Biochemist: The target is a DUF4280 domain-containing protein from Bacillales.

Target sequence: MMLALLQVLAMGLFSPEYSYVVRGATLKCSQGTDPGILNLPWCHGVYSLDKPVMNVADHVPGVNIGCFGFCKAAGGDVCVPQTFSKWTDGKHDVLIDNEHALLSRSQLVCNRSGIITIEKDGQD

Starting binder: SKKRLSAENPDGRVLLEIIIERLKDGGLTIRFRAVRPAMSDAEYRLFQRLLAAFAKIGLPVDMDSTVNDFDLDTPEAQRAFQQALIDLIEEEQQ

The predicted pose of the binder on its target:
Amino acid sequence: MMLALLQVLAMGLFSPEYSYVVRGATLKCSQGTDPGILNLPWCHGVYSLDKPVMNVADHVPGVNIGCFGFCKAAGGDVCVPQTFSKWTDGKHDVLIDNEHALLSRSQLVCNRSGIITIEKDGQD
Amino acid sequence: SKKRLSAENPDGRVLLEIIIERLKDGGLTIRFRAVRPAMSDAEYRLFQRLLAAFAKIGLPVDMDSTVNDFDLDTPEAQRAFQQALIDLIEEEQQ
């Protein structure tokens, strides 16, 4: 916990091309009609602005990843996320609850052909 | 702008809180608030090493206080702080 917090501090003091992502981040699916919200019903023990910092394992449909409205790739049917793989491109040297920390550059593949990206990291 | 970072132990108790404020003139203020009863012995030793690293670069550390405040008014002071922090992290990961 403490080492990960110090790593989050160190990154926050630079001006990086990407940022850590917290609960409440705004998500976009390339095939969805509406934005999504990244959720975590628990915490990983590290917080920014009183919101838990997320990791690449936070991809579980119905827990972390909700509906993006309707799915264009499914002919306009209701979005049912099929996000069974981890987020890509996490922070390789930062572990939050034994998983790489989630970054604003990370992407998540939905098996319905959507690419989920992070529009807002939630830290504002 | 003001940012608050914190870490919790497995019992859900905050063990360290860090408040960072970047001032309009570019200055940086950082407050560390430690909660010793929430820290393991290993975590407390790491925190003590952190404060010692800050003392070596001339910051006004009080090892007996739960709160340490630092004013980093110049880019040079900010770079020294960042380097001390990075060096400690790299040592711990070895």
């Amino acid at each position: 916990m403490m080492l990960a917090l110090l790593q989050v501090l160190a990154m926050g003091l630079f001006s990086p091309e990407y940022s850590y992502v917290v609960r409440g981040a705004t998500l976009k699916c390339s095939q969805g009609t509406d934005p999504g919200i990244l959720n975590l019903p628990w915490c990983h023990g590290v917080y920014s602005l009183d919101k838990p910092v997320m990791n690449v394992a936070d991809h579980v449909p119905g827990v972390n990843i909700g509906c993006f409205g309707f799915c264009k790739a499914a002919g306009g049917d209701v979005c049912v996320p099929q996000t069974f793989s981890k987020w890509t491109d996490g922070k390789h040297d930062v572990l939050i609850d034994n998983e790489h920390a989630l970054l604003s550059r990370s992407q998540l593949v939905c098996n319905r052909s959507g690419i989920i990206t992070i529009e807002k990291d939630g830290q504002d | 702008s003001k940012k608050r970072l914190s870490a919790e132990n497995p019992d859900g108790r905050v063990l360290l809180e860090i408040i960072i404020e970047r001032l309009k003139d570019g200055g940086l203020t950082i407050r560390f608030r430690a909660v010793r009863p929430a820290m393991s012995d290993a975590e407390y030793r790491l925190f003590q090493r952190l404060l010692a690293a800050f003392a070596k670069i001339g910051l006004p550390v009080d090892m007996d206080s739960t709160v340490n405040d630092f004013d980093l008014d110049t880019p040079e002071a900010q770079r020294a702080f960042q380097q001390a922090l990075i060096d400690l992290i790299e040592e711990e990961q070895q």

Structural biologist: All structures and changes in binding here are predicted, not measured.

Biochemist: Binder R22 and I30 graze target L13, L85 packs against target L6, L9 and A10, and Q93 hydrogen-bonds to the target's D93 backbone. Tell me whether R22D, I30L, L85M and Q93N together affect binding.

Structural biologist: They seem to: predicted binding weakens, so the starting design remains the incumbent. No reliable pose emerges, and no single substitution can be blamed.

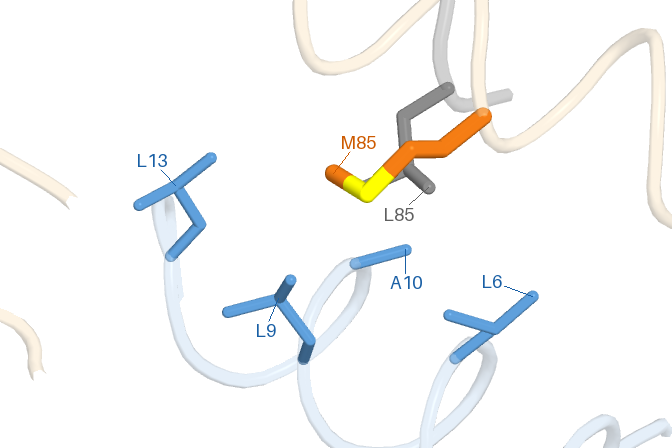
L85M near target L6, L9, A10 and L13, with the old side chain gray, the new one orange and target residues blue. These views use one predicted model apiece and draw its polar contacts as dashes; the text goes by what most predictions agree on, which may be fewer bonds.

Biochemist: A7, in the binder's first strand, rests against target M1 and L5. Explain whether A7Q gains or loses affinity.

Structural biologist: It loses predicted affinity, and its placement is uncertain. Glutamine may be too large and polar for this hydrophobic spot.

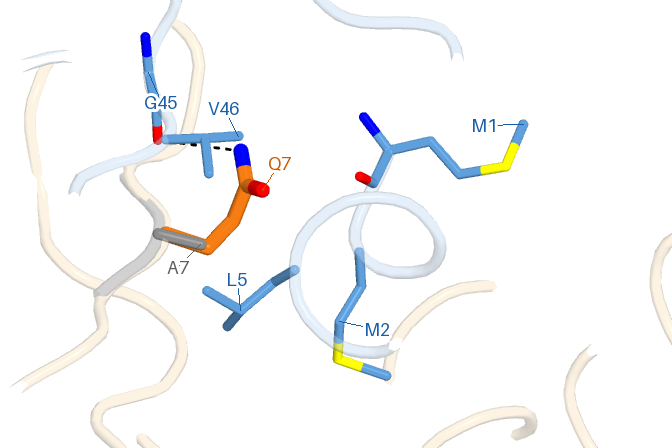
A7Q with target M1, M2, L5, G45 and V46.

Biochemist: Binder E8 pairs backbones with target G45 and both hydrogen-bonds and packs with target Y47; binder L28 brushes target L13. Would E8R with L28R make a stronger or weaker binder?

Structural biologist: Stronger, by prediction, and this becomes the incumbent. R8 keeps the pairing and packing, trading the Y47 hydrogen bond for a salt bridge to target D50. R28 hydrogen-bonds to the target's L13 backbone. Either arginine could explain the gain.

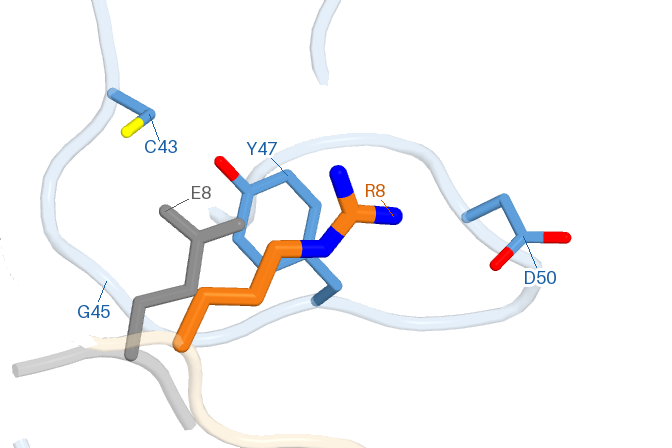
E8R with target C43, G45, Y47 and D50.

Biochemist: Binder N9, in the first strand, just reaches target M1. What is the net effect of N9D?

Structural biologist: A predicted net gain, so it is carried forward. D9 still only grazes M1. Binder A7, M39 and E43 gain packing on target M2 while other contacts lapse, leaving the cause unclear.

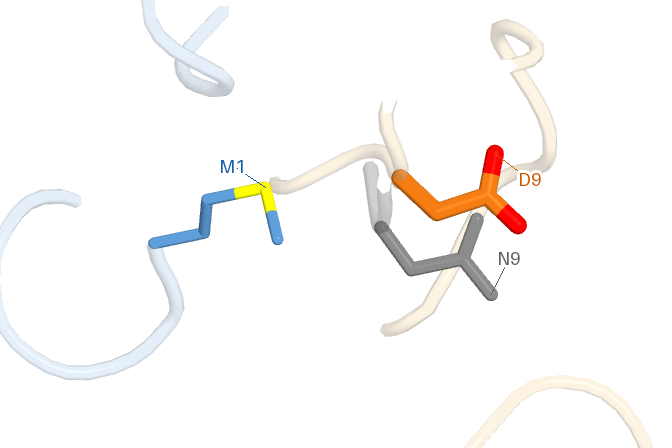
N9D beside target M1.

Biochemist: R79, in the binder's second helix, skims target F14. Tell me whether R79V affects binding.

Structural biologist: It seems to: modelled binding weakens, and the incumbent stays. Valine skims F14 too, so contacts don't explain it, though valine generally suits helices less well.

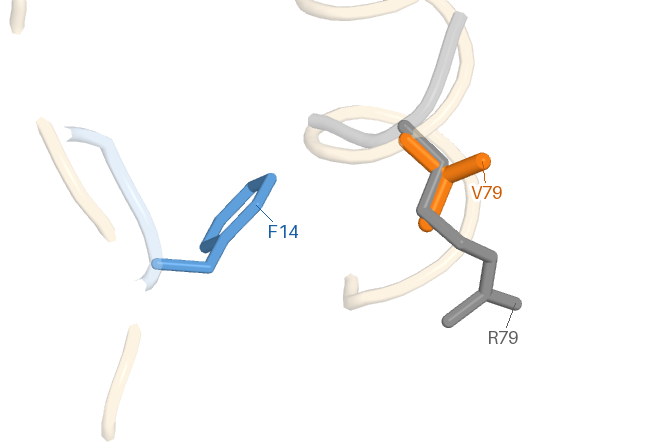
R79V beside target F14.

Biochemist: Binder E43 packs on target M2, which F47 grazes; R79 grazes target F14, and F81 lies against target L9 and L13. Does combining E43L, F47L, R79K and F81W gain or lose affinity?

Structural biologist: It loses a great deal of predicted affinity, with no dependable pose. Tryptophan might crowd the target's leucines, but its effect isn't isolated.

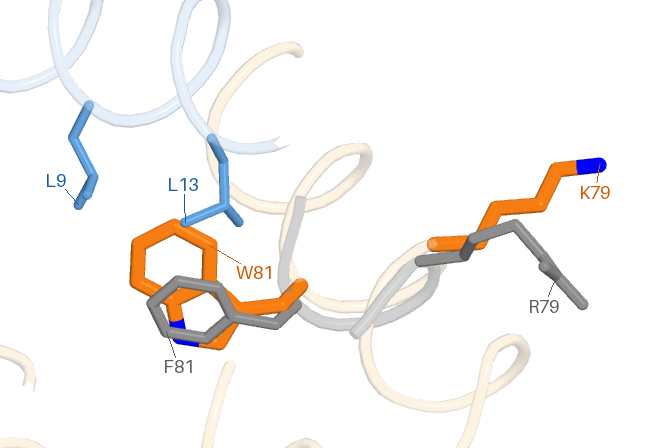
F81W and R79K laid onto the earlier design's pose, with target L9 and L13.

Biochemist: Q82, in the binder's second helix, hydrogen-bonds to the target's A10 backbone and packs against its L13 and F14. Would Q82A be stronger or weaker?

Structural biologist: Much weaker, in the prediction. Alanine retains only the F14 contact. Glutamine probably fits because its amide satisfies a backbone group at the end of the target's helix while its stem covers hydrophobic neighbours.

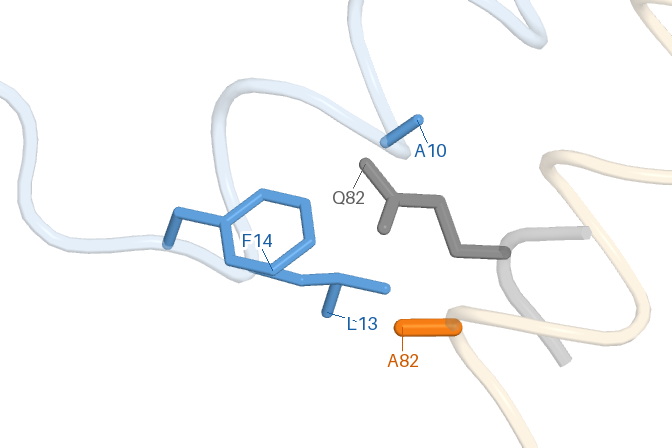
Q82A with target A10, L13 and F14.

Biochemist: Binder I20 packs on target L9, and binder Q93 brushes target L3 and Q7. What is the net effect of I20M with Q93R?

Structural biologist: No net effect is predicted, so the incumbent stands. M20 additionally reaches target L13, and R93 hydrogen-bonds to target Q7 and the target's D93 backbone. The cost of ordering long, flexible side chains may offset those contacts.

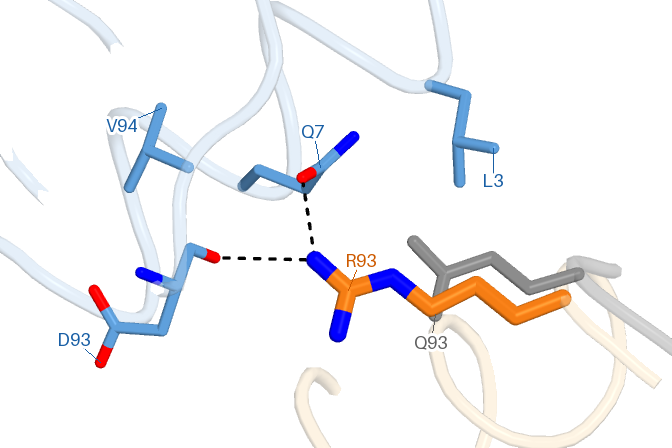
Q93R with target L3, Q7, D93 and V94.

Biochemist: Binder R28 packs against target L13 and hydrogen-bonds to its backbone; binder I86 contacts target M11. Tell me whether R28N with I86F affects binding.

Structural biologist: It seems to: predicted binding weakens sharply. N28 makes no lasting contact, F86 touches target A10 as well as M11, and binder L5 loses target V8 and L9. Asparagine may be too short, or the ring may shift the fit.

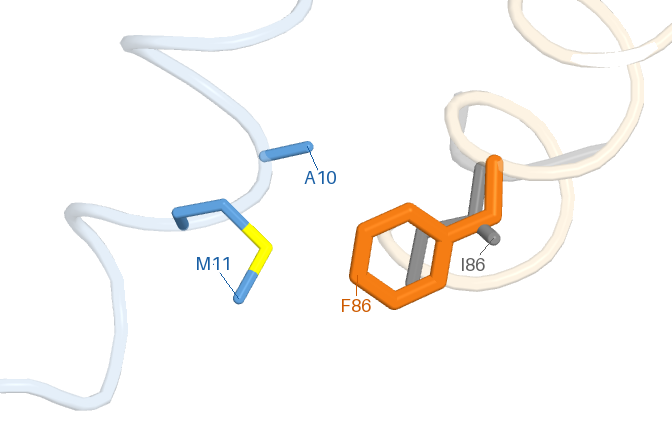
I86F with target A10 and M11.

Biochemist: In the binder's first helix, L46 packs on target M2 and F47 grazes it. Does L46Q with F47L gain or lose affinity?

Structural biologist: It loses heavily in computed affinity, and no pose is trustworthy. A polar glutamine could spoil the hydrophobic seat for M2, though losing the ring may also matter.

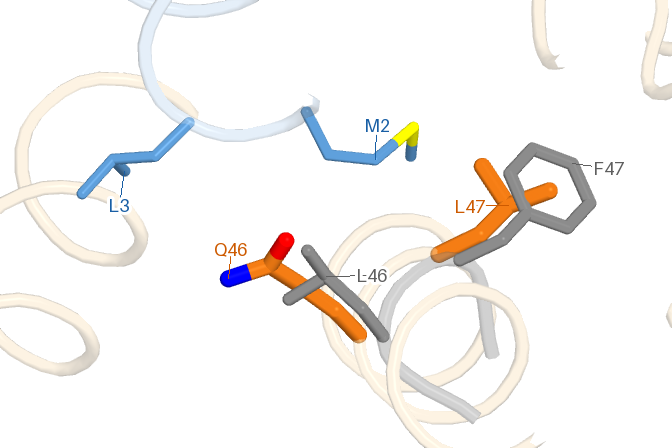
L46Q and F47L with target M2 and L3.

Biochemist: Binder L5 packs against target L5, V8, L9 and S48. Binder L16 meets target L5, L46 meets target M2, and L50 skims target L6. Would L5T, L16S, L46F and L50M together be stronger or weaker?

Structural biologist: Far weaker, as modelled, without a credible pose. Small polar side chains at 5 and 16 plausibly strip hydrophobic cover from the target's helix, but the other substitutions could contribute.

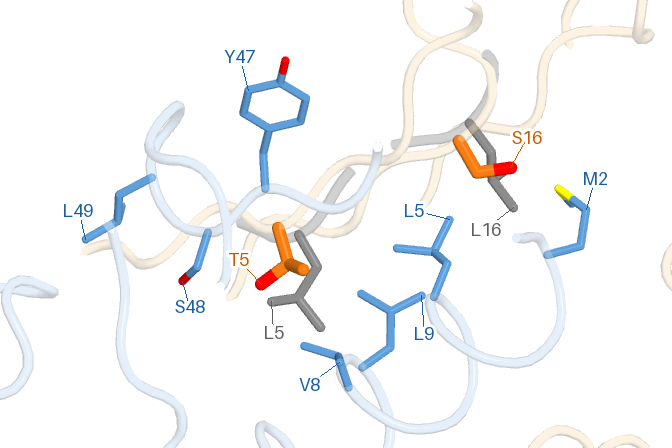
L5T and L16S with target M2, L5, V8, L9, Y47, S48 and L49.

Biochemist: Binder R4 and R8 pair backbones with target L49 and G45 respectively, and both form salt bridges to target D50. R8 also lies on target Y47, A7 on target M1, M2 and L5, and M39 on target M2. What is the net effect of R4F, A7M, R8W and M39K?

Structural biologist: A large predicted loss, with the pose unresolved. Aromatic rings cannot replace the salt bridges, and methionine at 7 may be too bulky, as glutamine seems to be. Their shares can't be separated.

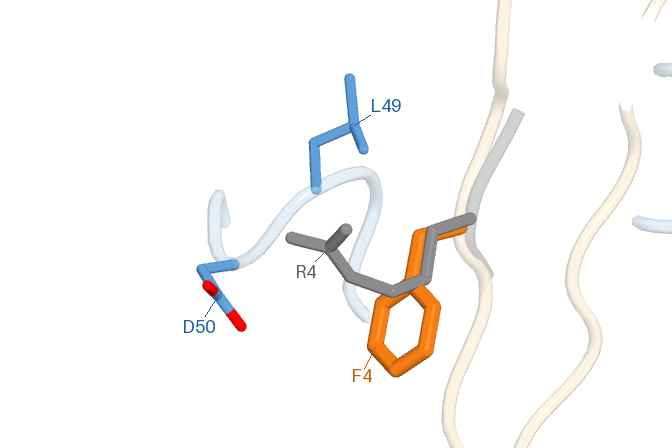
R4F with target L49 and D50.

Biochemist: Binder T29 and D73 make no steady target contact, E43 packs on target M2, and L50 skims target L6. Tell me whether T29V, E43D, L50S and D73P together affect binding.

Structural biologist: They seem to: predicted binding improves, making this the incumbent. D43 still meets M2, while V29, S50 and P73 have no stable contact. Binder F32 gains target L6, and L46 gains target L3 and L6, although F81 loses target L13. The helix may seat better, with valine favouring the binder's strand and proline stiffening its loop, but none earns individual credit.

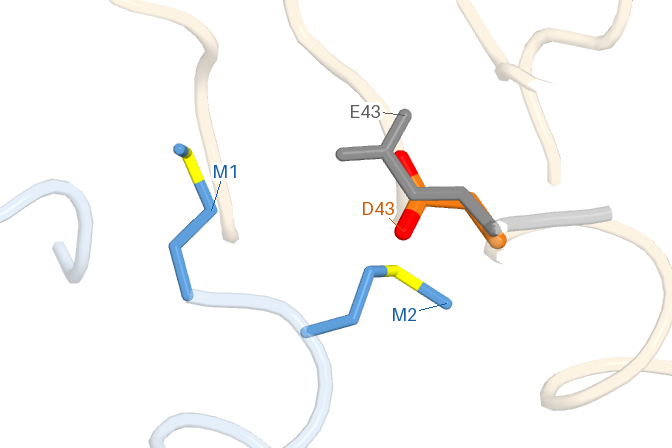
E43D with target M1 and M2.

Biochemist: Binder K3 grazes target L49, while R8 engages target G45, Y47 and D50. Does K3L with R8D gain or lose affinity?

Structural biologist: It loses much of its predicted affinity and has no convincing pose. Aspartate cannot form the salt bridge and may repel D50. Yet the starting design tolerates glutamate there, so side-chain length or K3L may also matter.

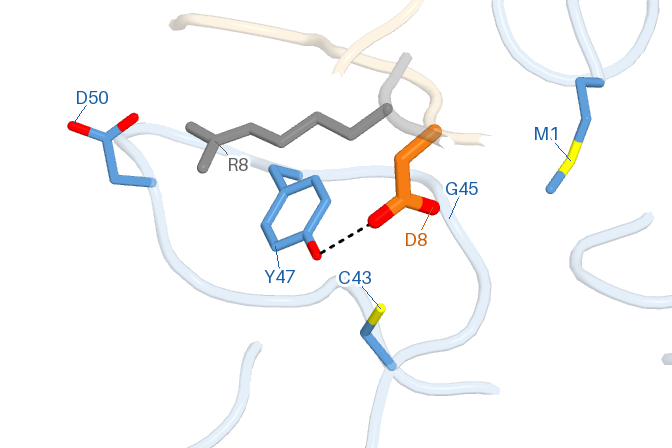
R8D with target M1, C43, G45, Y47 and D50.

Biochemist: L16, in the binder's second strand, packs against target M2 and L5. Would L16A be stronger or weaker?

Structural biologist: Much weaker, by prediction. Alanine hardly reaches either residue, and binder L5, A7 and L15 also lose contacts. New contacts from binder D43 and F47 to target M2 don't compensate, suggesting that leucine's bulk holds this hydrophobic cluster together.

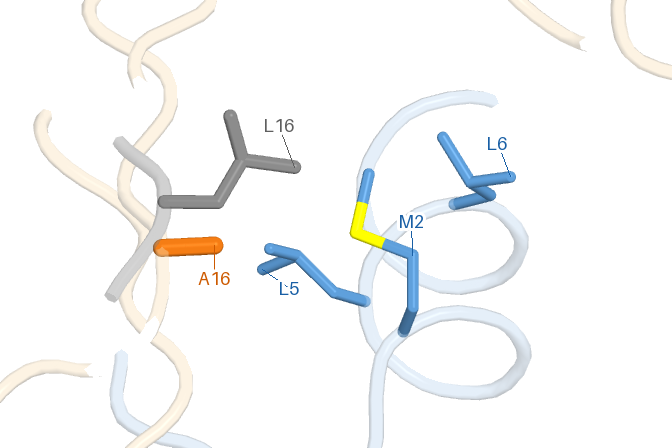
L16A with target M2, L5 and L6.

Biochemist: Binder R4 engages target L49 and D50, M39 touches target M2, and L46 covers target M2, L3 and L6. Q82 hydrogen-bonds to the target's A10 backbone and packs on its A10, L13 and F14. What is the net effect of R4T, M39Y, L46F and Q82M?

Structural biologist: A large net loss in predicted binding, with no reliable pose. Threonine and methionine cannot supply the salt bridge and amide hydrogen bond, and the rings might crowd M2. Any of these could be responsible.

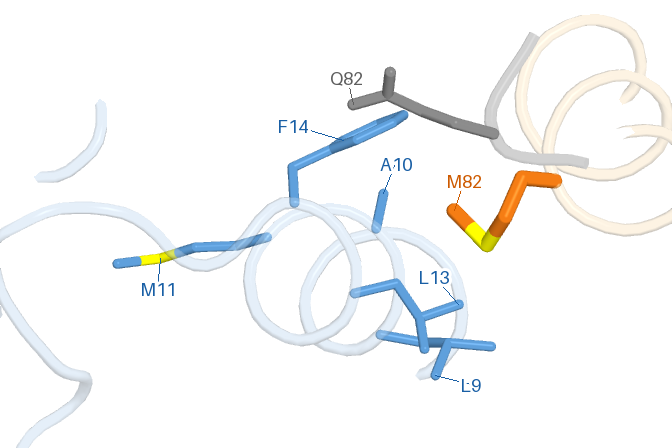
Q82M with target L9, A10, M11, L13 and F14.

Biochemist: Which design is best overall?

Structural biologist: The one carrying E8R, N9D, L28R, T29V, E43D, L50S and D73P. Its interface is confidently modelled, and its predicted binding is far better than the start's.

Final binder: SKKRLSARDPDGRVLLEIIIERLKDGGRVIRFRAVRPAMSDADYRLFQRSLAAFAKIGLPVDMDSTVNDFDLPTPEAQRAFQQALIDLIEEEQQ

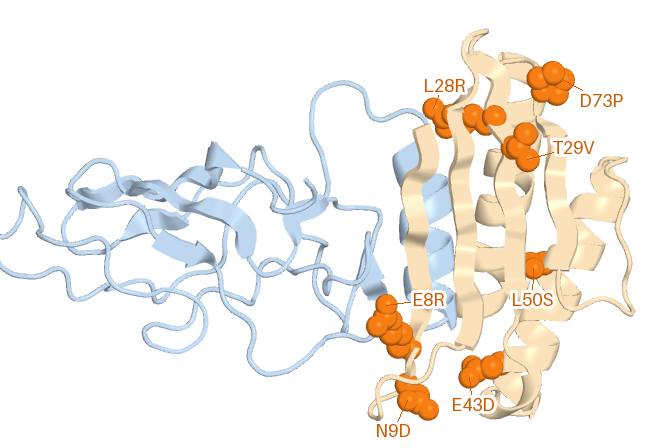
The whole final complex, with the target pale blue, the binder pale orange and side chains that differ from the start as orange spheres.

Biochemist: What does this target want from a binder?

Structural biologist: The predictions favor a hydrophobic cradle for the target's N-terminal helix, especially its M2, L5, L6 and L9. Binder L5, L16, I18, F32, L46, L85 and I89 line it, with a small alanine at 7. Alongside, binder residues 4, 6 and 8 pair backbones with target L49, Y47 and G45, and arginines at 4 and 8 reach target D50. At the helix's far end, binder Q82 and R28 offer long hydrogen-bond donors to the target's backbone. Aspartate at binder position 9 is also favored, for unclear reasons.

The clearest things to avoid are shrinking binder L16 or Q82, putting glutamine at 7 and putting valine at 79. Replacing binder R4, R8, R28 or L46 also looks risky, though that evidence comes only from combined substitutions.